Changing a Binder Residue by Residue Against a cAMP-Binding Domain

The target is a cAMP-binding domain of CRP or of a regulatory subunit of cAMP-dependent protein kinases, from Alphaproteobacteria.
Target sequence: MTNPLIRKLDAFVRLSDDEKKALDALCGRTVVRRAGEDLIREGDRPEEVILLLEGWAFRYKLLPDGGRQIMAYLIPGDLCDIHIFILKEMDHSIGLLSDSTIGLIPEKAMVEFLDTHPRLSRALFWSTLVDEATLREWLANTLRREPFERVAHLLAEMWMRMKAVGLVQGETFDLPLTQTELGDTIGLNSVTVNRVLQRLRAEELITLKGERLSILDAKRLLAVSDFNPNYLHLDPRQPAGR
Starting binder sequence: MSEEEWRERFLFIMLEAARDLIRENPGVSKAEILALARSQVSLFEANLGPSDSPEYKKVRRLYRRIKEEAS

Predicted complex (target, then binder):
Amino acid sequence: MTNPLIRKLDAFVRLSDDEKKALDALCGRTVVRRAGEDLIREGDRPEEVILLLEGWAFRYKLLPDGGRQIMAYLIPGDLCDIHIFILKEMDHSIGLLSDSTIGLIPEKAMVEFLDTHPRLSRALFWSTLVDEATLREWLANTLRREPFERVAHLLAEMWMRMKAVGLVQGETFDLPLTQTELGDTIGLNSVTVNRVLQRLRAEELITLKGERLSILDAKRLLAVSDFNPNYLHLDPRQPAGR
Amino acid sequence: MSEEEWRERFLFIMLEAARDLIRENPGVSKAEILALARSQVSLFEANLGPSDSPEYKKVRRLYRRIKEEAS
């Protein structure tokens, strides 16, 4: 099984074989965790960086009224709590959407690894630029797009992110999200989310069955969502970077 | 190395990465790279405070240089 962090970082910076081996060695300790568990709770002071190897996770906050705001989805290749080096304590929670395999990297090992691999440190910094840009796009999507466009845009983003880590086969990939979770992400109630998903199916843009999403017409899905992938920066090796 | 020193070292490494990206003229603007570097330094100081440690002095010098090279 190819380490999805390697695939993610290789998309930003072409990695040497030695750099790929170093990344594999970094993630040597793994643990299986169950859907619904929290990896991190707001206020925690974890001492390990959590790499998501299989499954989905999400960043969230609980609101005073008991509601939930999902602030990011985490997919294989993501470092879930890299923020521990900058924050006094975690300012949000990280939960699992699916049964997952995680790699546990002690703080010291992570810093020593980055200190001795400057190209990988640049790739990590680049990925944090992409994370910030993604959050800005989520803000624009939620505030300015209509419900149909909003859901379609989120699905297109997830398709491209999963494709970048090699987890799309035949335009099909795992999407272990409930309609409630989709709604908690983009500010829609579950009835509205359901209606939009039914319309996406009726227009033959997607199928969604058994937590697997198939994109039936990628060109049309990108068009109806007004999707511009520029914020994902999926090809940082463009000619200007030589 | 203390917990504080590891965190200062991490910040320094991220700033070195930002400087190197600015010098390599990536597909993302220098202004965006500077903005993220500024955010990381500001968040670090708000949460953990600046210090007179030798490692944090290196952070401040590097950050100043990044601002100069991004302008």
Every structure, contact and ranking described here is a computer prediction, and none has been measured in a laboratory.

1. What happens when Pro26, in the loop between the binder's two helices, becomes threonine (P26T)? The modelled interface improves, and the mutant becomes the reference. This is not explained at position 26 itself: Pro26 packs against the target's Trp126, whereas Thr26 makes only marginal contact with Trp126 and Pro239. Elsewhere, binder Glu32 gains a salt bridge with the target's Arg136. That pairing of opposite charges may contribute, but the contacts do not settle the matter.

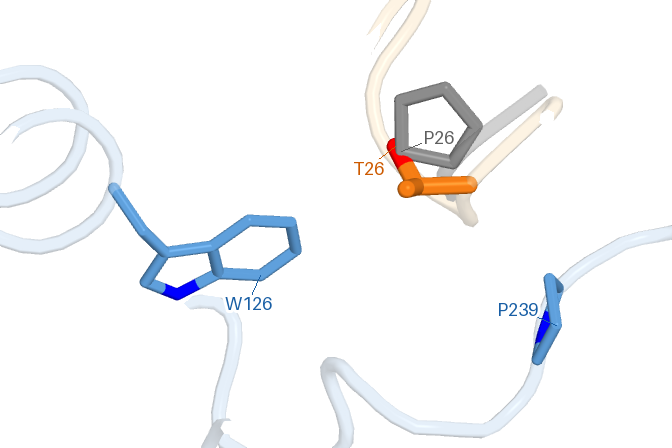
P26T in close-up, with the old side chain in gray, the new one in orange and the target's Trp126 and Pro239 in blue. Only one of the repeated predictions is pictured each time, with dashes for its possible hydrogen bonds; the text goes by what most predictions agree on, which may be fewer bonds.

2. Can a smaller, non-aromatic side chain stand in for Phe10, on helix 1, in the change F10L? The modelled interface deteriorates sharply, so the reference stays as it is. Phe10 lies against the target's Ile82, Phe85, Ile86, Val111 and Leu114; Leu10 keeps only Phe85. The likely reason is that leucine offers less non-polar surface to this greasy patch. Binder Arg7 also loses its side-chain hydrogen bonds to the backbone of Ile84 and Leu87, and new contacts from binder Asp20 and Gln40 do not make up the difference.

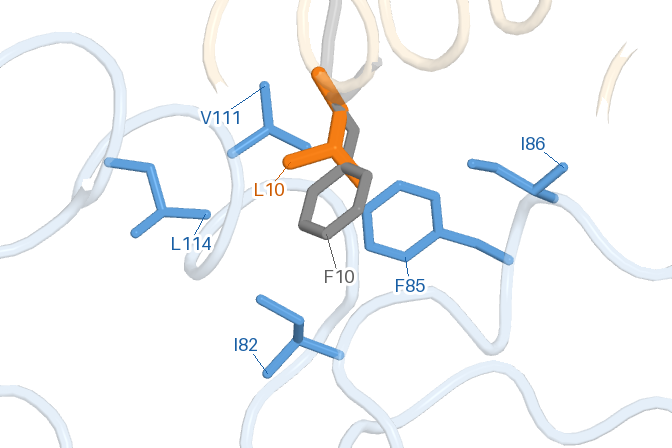
F10L in close-up, with the target's Ile82, Phe85, Ile86, Val111 and Leu114.

3. How does the interface respond to a large aromatic residue at position 18, on helix 1, through A18Y? It deteriorates sharply in the model, and the mutant is set aside. The small Ala18 rests against the target's Phe125. Tyr18, by contrast, cannot be placed with confidence, so its contacts cannot be read. A plausible inference is that the space beside Phe125 suits alanine and does not readily take a side chain as bulky as tyrosine.

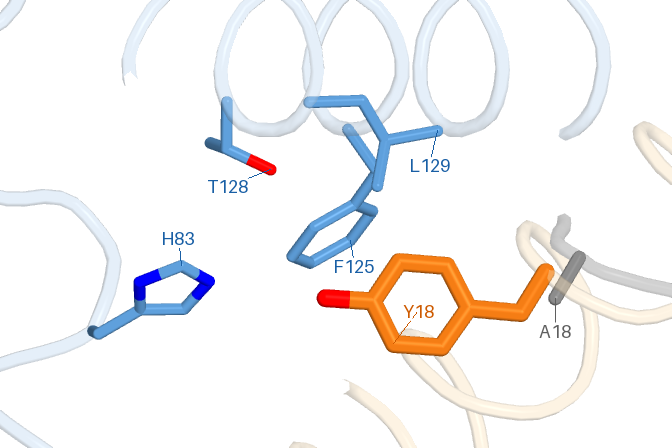
A18Y in close-up, with the target's His83, Phe125, Thr128 and Leu129.

4. What does reversing the charge near the start of helix 1 do, in the change E3K? The modelled interface improves, and this mutant is the new reference. Glu3 sits close to the target's Glu107, negative beside negative. Lys3 instead forms a salt bridge with the target's Glu47 and packs against it. Swapping a repulsion for an attraction is the probable reason. It comes despite some losses elsewhere, including Arg7's hydrogen bond to the backbone of Leu87 and the packing of Val28 on His233.

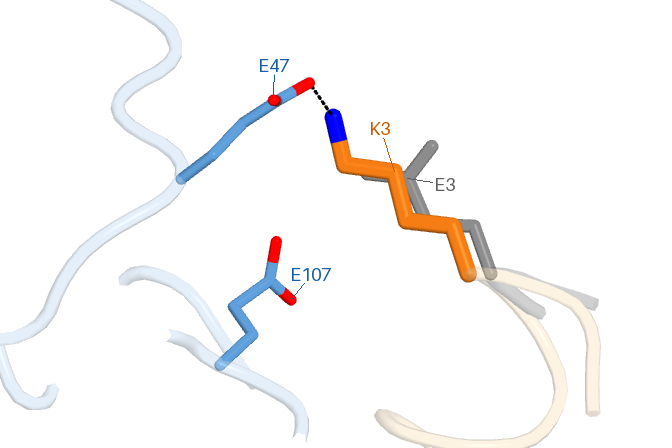
E3K in close-up, with the target's Glu47 and Glu107.

5. What if three positions change together, one on helix 1 and two on helix 2, as W6R + Q40M + L43R? The modelled interface improves, and all three changes are carried forward in the new reference. Trp6 packs on the target's Lys108, Val111 and Glu112; Arg6 keeps Lys108 and adds a salt bridge with Glu107. Gln40 touches Ile86, while Met40 also reaches Phe125 and Thr128. Leu43 has only slight contact with Ile86, whereas Arg43 forms a salt bridge with Asp91. Better-matched charge and polarity may be the common thread, but this mutant alone cannot show which change matters.

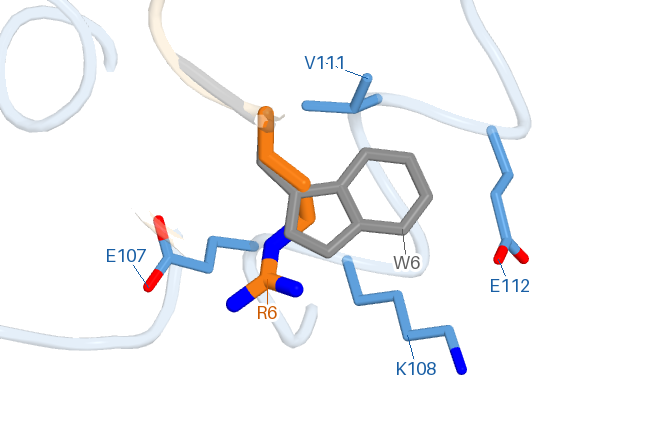
W6R in close-up, with the target's Glu107, Lys108, Val111 and Glu112.

6. Would a tyrosine serve better than Val28 in the loop between the helices, as in V28Y? The modelled interface is essentially unchanged, and the reference is kept. Both side chains pack on the target's Trp126 and His233. Tyrosine's extra size and ring therefore bring no new partner there, which may be why nothing is gained. Farther away, binder Lys3 loses its salt bridge with the target's Glu107, with no evident cost overall.

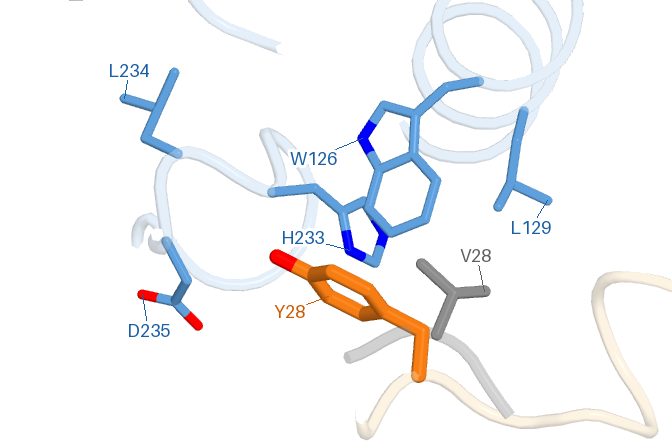
V28Y in close-up, with the target's Trp126, Leu129, His233, Leu234 and Asp235.

7. Does position 6, on helix 1, need the positive charge that R6Q takes away? The modelled interface holds level, so the reference keeps its arginine. Arg6 has a salt bridge with the target's Glu107 and packs on Lys108; the neutral Gln6 retains only the contact with Lys108. The salt bridge thus appears to add little by itself, perhaps because the arginine also lies beside the positively charged Lys108.

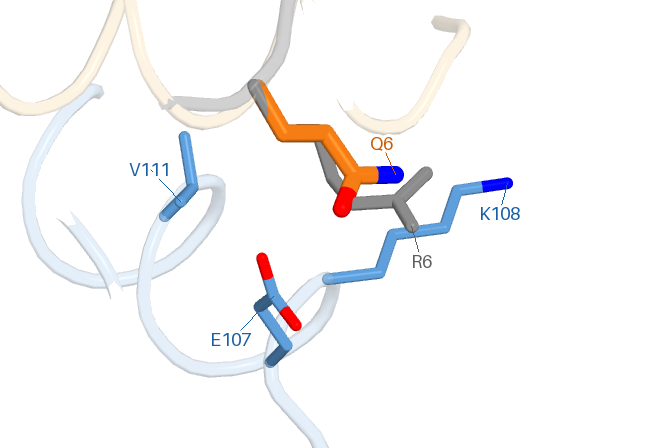
R6Q in close-up, with the target's Glu107, Lys108 and Val111.

8. How does the reference tolerate I13F on helix 1 combined with L36P + N47Y on helix 2? The modelled interface deteriorates, and none of the three changes is kept. Phe13 holds the same target partners as Ile13, Leu114 and Asp115. Pro36 retains Phe125 and Leu129 but loses Leu36's contact with Thr128. Tyr47 still packs on Leu87, but gives up Asn47's contact with Lys88 and its side-chain hydrogen bond to that residue's backbone. Proline is a natural suspect, since it tends to disrupt helices, but the changes were not separated and the blame cannot be assigned.

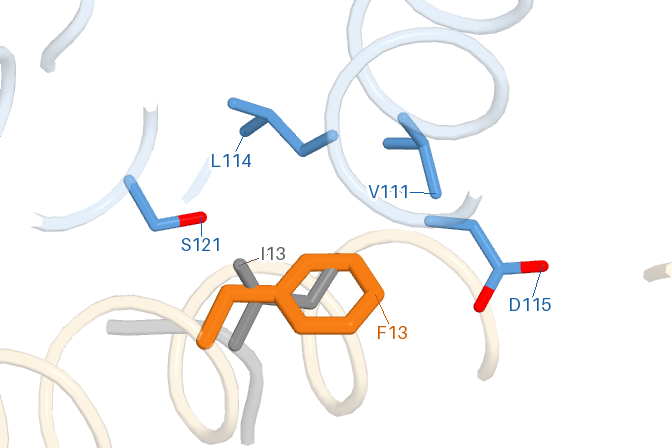
I13F in close-up, with the target's Val111, Leu114, Asp115 and Ser121.

9. Is the charge at position 43, on helix 2, essential, or will the non-polar side chain of R43M do? The modelled interface stays about the same, and the reference is retained. Arg43 pairs with the target's Asp91 in a salt bridge; Met43 packs on Leu87 instead. One reading is that a non-polar contact offsets the lost charge pairing, so this edge of the interface seems to accept either kind of side chain.

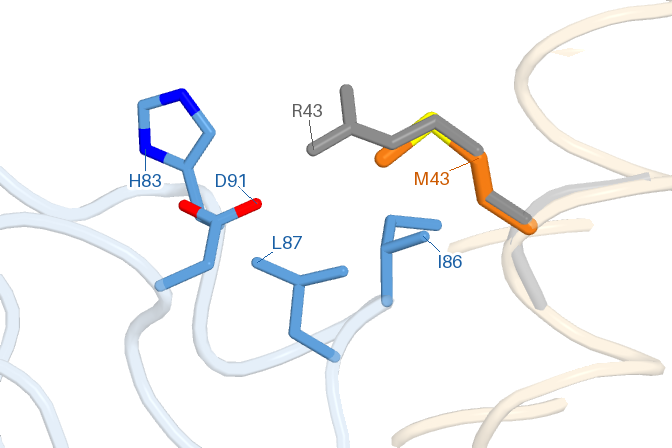
R43M in close-up, with the target's His83, Ile86, Leu87 and Asp91.

10. What does a long, charged side chain do in place of Ala17 on helix 1, as in A17K? The outcome is a near tie, and the reference does not change. Ala17 packs on the target's Arg122 and Phe125. Lys17 keeps both and extends to Pro118 and Ser121, while binder Met14 loses Ser121 and binder Asp20 loses Arg122. The added reach may be offset by placing lysine's positive charge near that of Arg122.

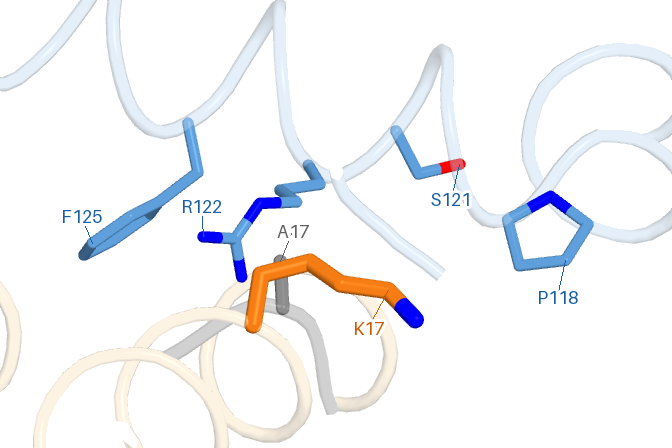
A17K in close-up, with the target's Pro118, Ser121, Arg122 and Phe125.

11. How much of the side chain at position 10 on helix 1 can be removed, if F10A cuts it back to a methyl group? The modelled interface deteriorates, and Phe10 remains in the reference. Phe10 packs on the target's Ile82, Phe85, Ile86 and Leu114, whereas Ala10 touches only Phe85. Loss of non-polar surface again fits the direction of the result. It does not explain the size: leucine, though larger than alanine, brought the heavier loss against its own reference.

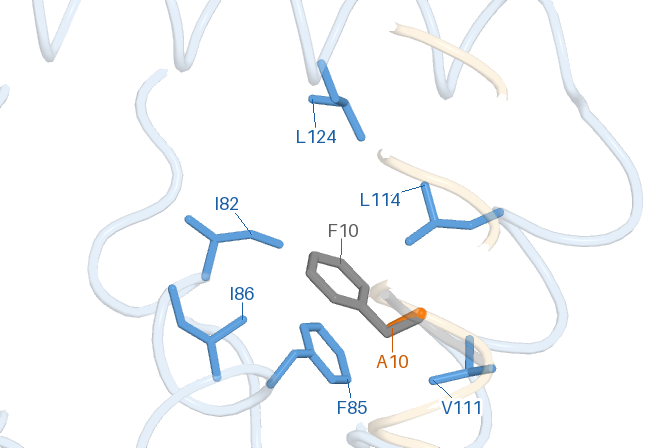
F10A in close-up, with the target's Ile82, Phe85, Ile86, Val111, Leu114 and Leu124.

12. Does a small polar group matter at position 37 on helix 2, where A37S replaces alanine with serine? The modelled interface shows no real difference, and the reference stands. Ala37 only grazes the target's Phe125, and so does Ser37. With so slight a contact and so small a change in size, a level result is what one would expect.

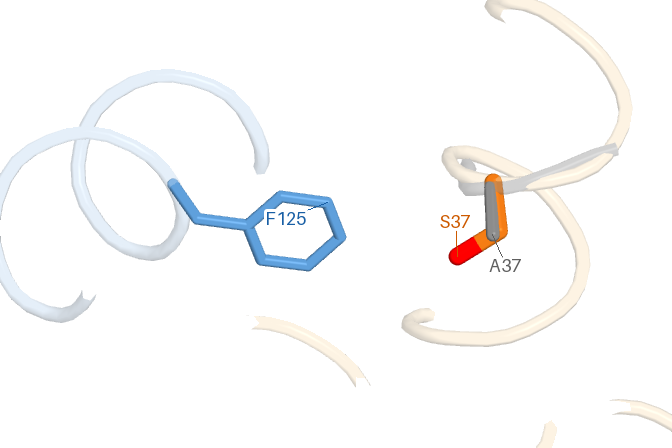
A37S in close-up, with the target's Phe125.

13. What becomes of the interface when Arg9, on helix 1, gives up its charge in R9M? It is predicted to be about as good as before, and the reference keeps Arg9. The arginine packs on the target's Val111 and forms a salt bridge with Asp115. Met9 still packs on both residues, without the charge pairing. Methionine's non-polar contact with Val111 may help to balance that loss. Binder Lys3 also loses its salt bridge with Glu107 here, again without visible harm.

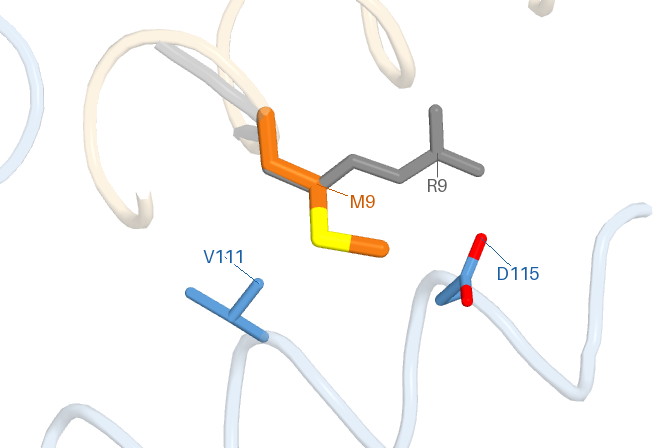
R9M in close-up, with the target's Val111 and Asp115.

14. Can an aromatic ring take over from Arg7 on helix 1, as R7Y proposes? The two versions are predicted to be nearly equal, so the reference is not replaced. Arg7 packs on the target's Phe85, and its side chain hydrogen-bonds to the backbone of Ile84. Tyr7 loses that hydrogen bond but keeps Phe85 and adds contact with Glu107. Ring-to-ring contact with Phe85 could compensate for the missing bond, though losses at binder Lys3 and Phe10 blur the comparison.

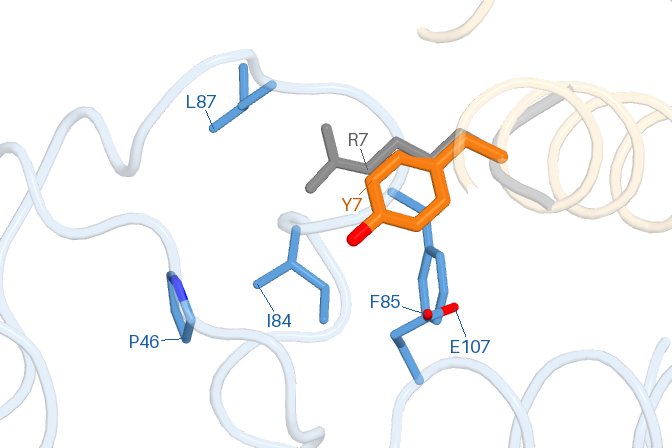
R7Y in close-up, with the target's Pro46, Ile84, Phe85, Leu87 and Glu107.

15. What does a slightly larger aliphatic side chain bring to the loop at position 28, through V28I? The modelled interface improves, and Ile28 enters the reference. Val28 packs on the target's Trp126 and His233; Ile28 gives up Trp126 but keeps His233 and adds Phe12 and Leu129. Binder Glu32 also gains packing on Leu129 and a hydrogen bond to His233. Isoleucine's extra non-polar surface probably suits Phe12 and Leu129. Size alone is not the answer, since the larger tyrosine only matched valine.

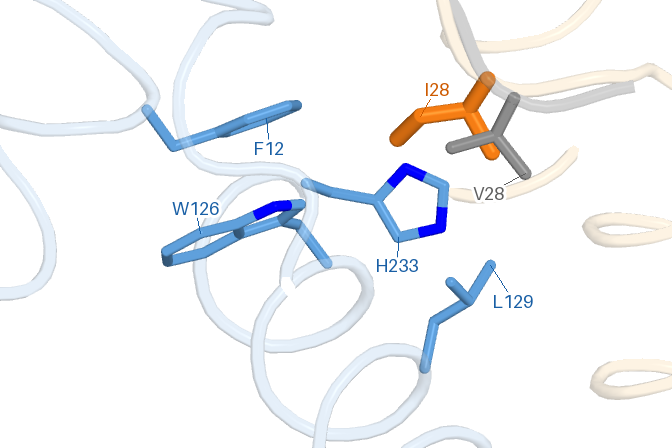
V28I in close-up, with the target's Phe12, Trp126, Leu129 and His233.

16. Is a shorter polar residue enough at position 47 on helix 2, as in N47S? The modelled interface comes out much the same, and the reference keeps Asn47. Both side chains pack on the target's Leu87, and Ser47 adds a hydrogen bond to the backbone of Lys88. Binder Arg7 gains similar bonds to the backbone of Leu87 and Lys88, but binder Leu48 loses its packing on Ile86. Perhaps the polar gains are cancelled by that non-polar loss.

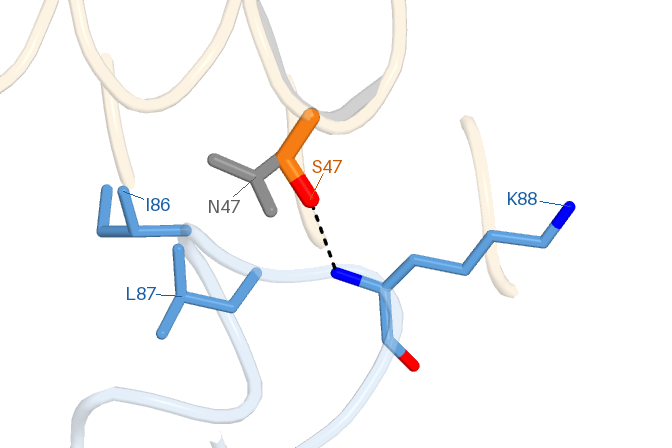
N47S in close-up, with the target's Ile86, Leu87 and Lys88.

17. What if helix 1 takes on more aromatic bulk at three positions at once, with F10W + M14F + A17W? The modelled interface deteriorates sharply, and the reference is unchanged. In the reference, Phe10 packs on the target's Ile82, Phe85, Ile86 and Leu114, Met14 on Ser121, Leu124 and Phe125, and Ala17 on Arg122 and Phe125. None of the three new side chains has a confidently predicted position. Too much added bulk is a reasonable inference, but the mutant does not reveal which change is responsible.

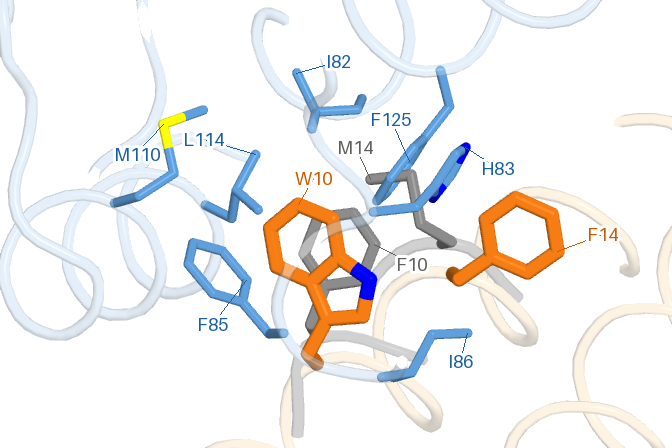
F10W and M14F in close-up, with the target's Ile82, His83, Phe85, Ile86, Met110, Leu114 and Phe125.

The best design overall is the V28I mutant, which carries E3K, W6R, P26T, V28I, Q40M and L43R relative to the start and is predicted to be far better than it.
Final binder sequence: MSKEERRERFLFIMLEAARDLIRENTGISKAEILALARSMVSRFEANLGPSDSPEYKKVRRLYRRIKEEAS

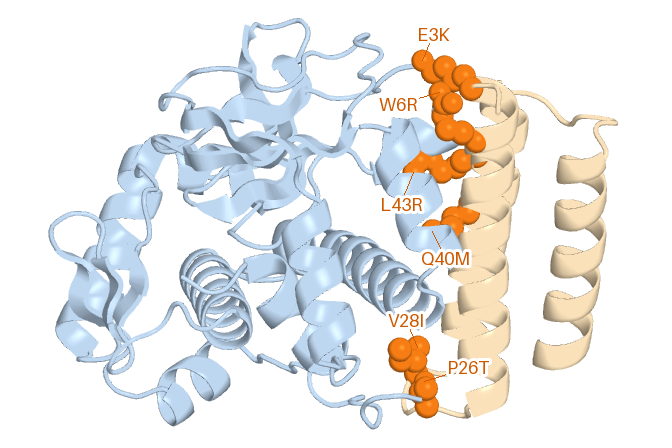
The whole final complex, with the target in pale blue, the binder in pale orange and the side chains that differ from the start as orange spheres.

What, then, does this target want from a binder? The predictions favor a helix 1 with a non-polar face, centred on Phe10, against the target's Ile82, Phe85, Ile86 and Leu114. Phenylalanine is the best choice tried there: leucine and alanine each fare worse alone, and tryptophan fails in company. Next to the target's Phe125, position 18 favors a small side chain and should not be given tyrosine. Position 17 tolerates lysine, while tryptophan there remains suspect but unproven.

Around this core, charge should complement the target. Position 3 favors lysine over glutamate, near the target's Glu47 and Glu107. Arginines at 6, 7, 9 and 43 make sensible polar or charged contacts, yet each can be replaced singly, by glutamine, tyrosine, methionine and methionine respectively, with little predicted change. They are better seen as adaptable positions than as anchors.

In the loop, position 28 favors isoleucine over valine or tyrosine, and threonine is preferred to proline at 26 for reasons the contacts leave open. On helix 2, methionine at 40 belongs to a successful combination but is untested alone. Position 47 accepts asparagine or serine. Proline at 36 is best avoided as a precaution, although its own effect was never isolated.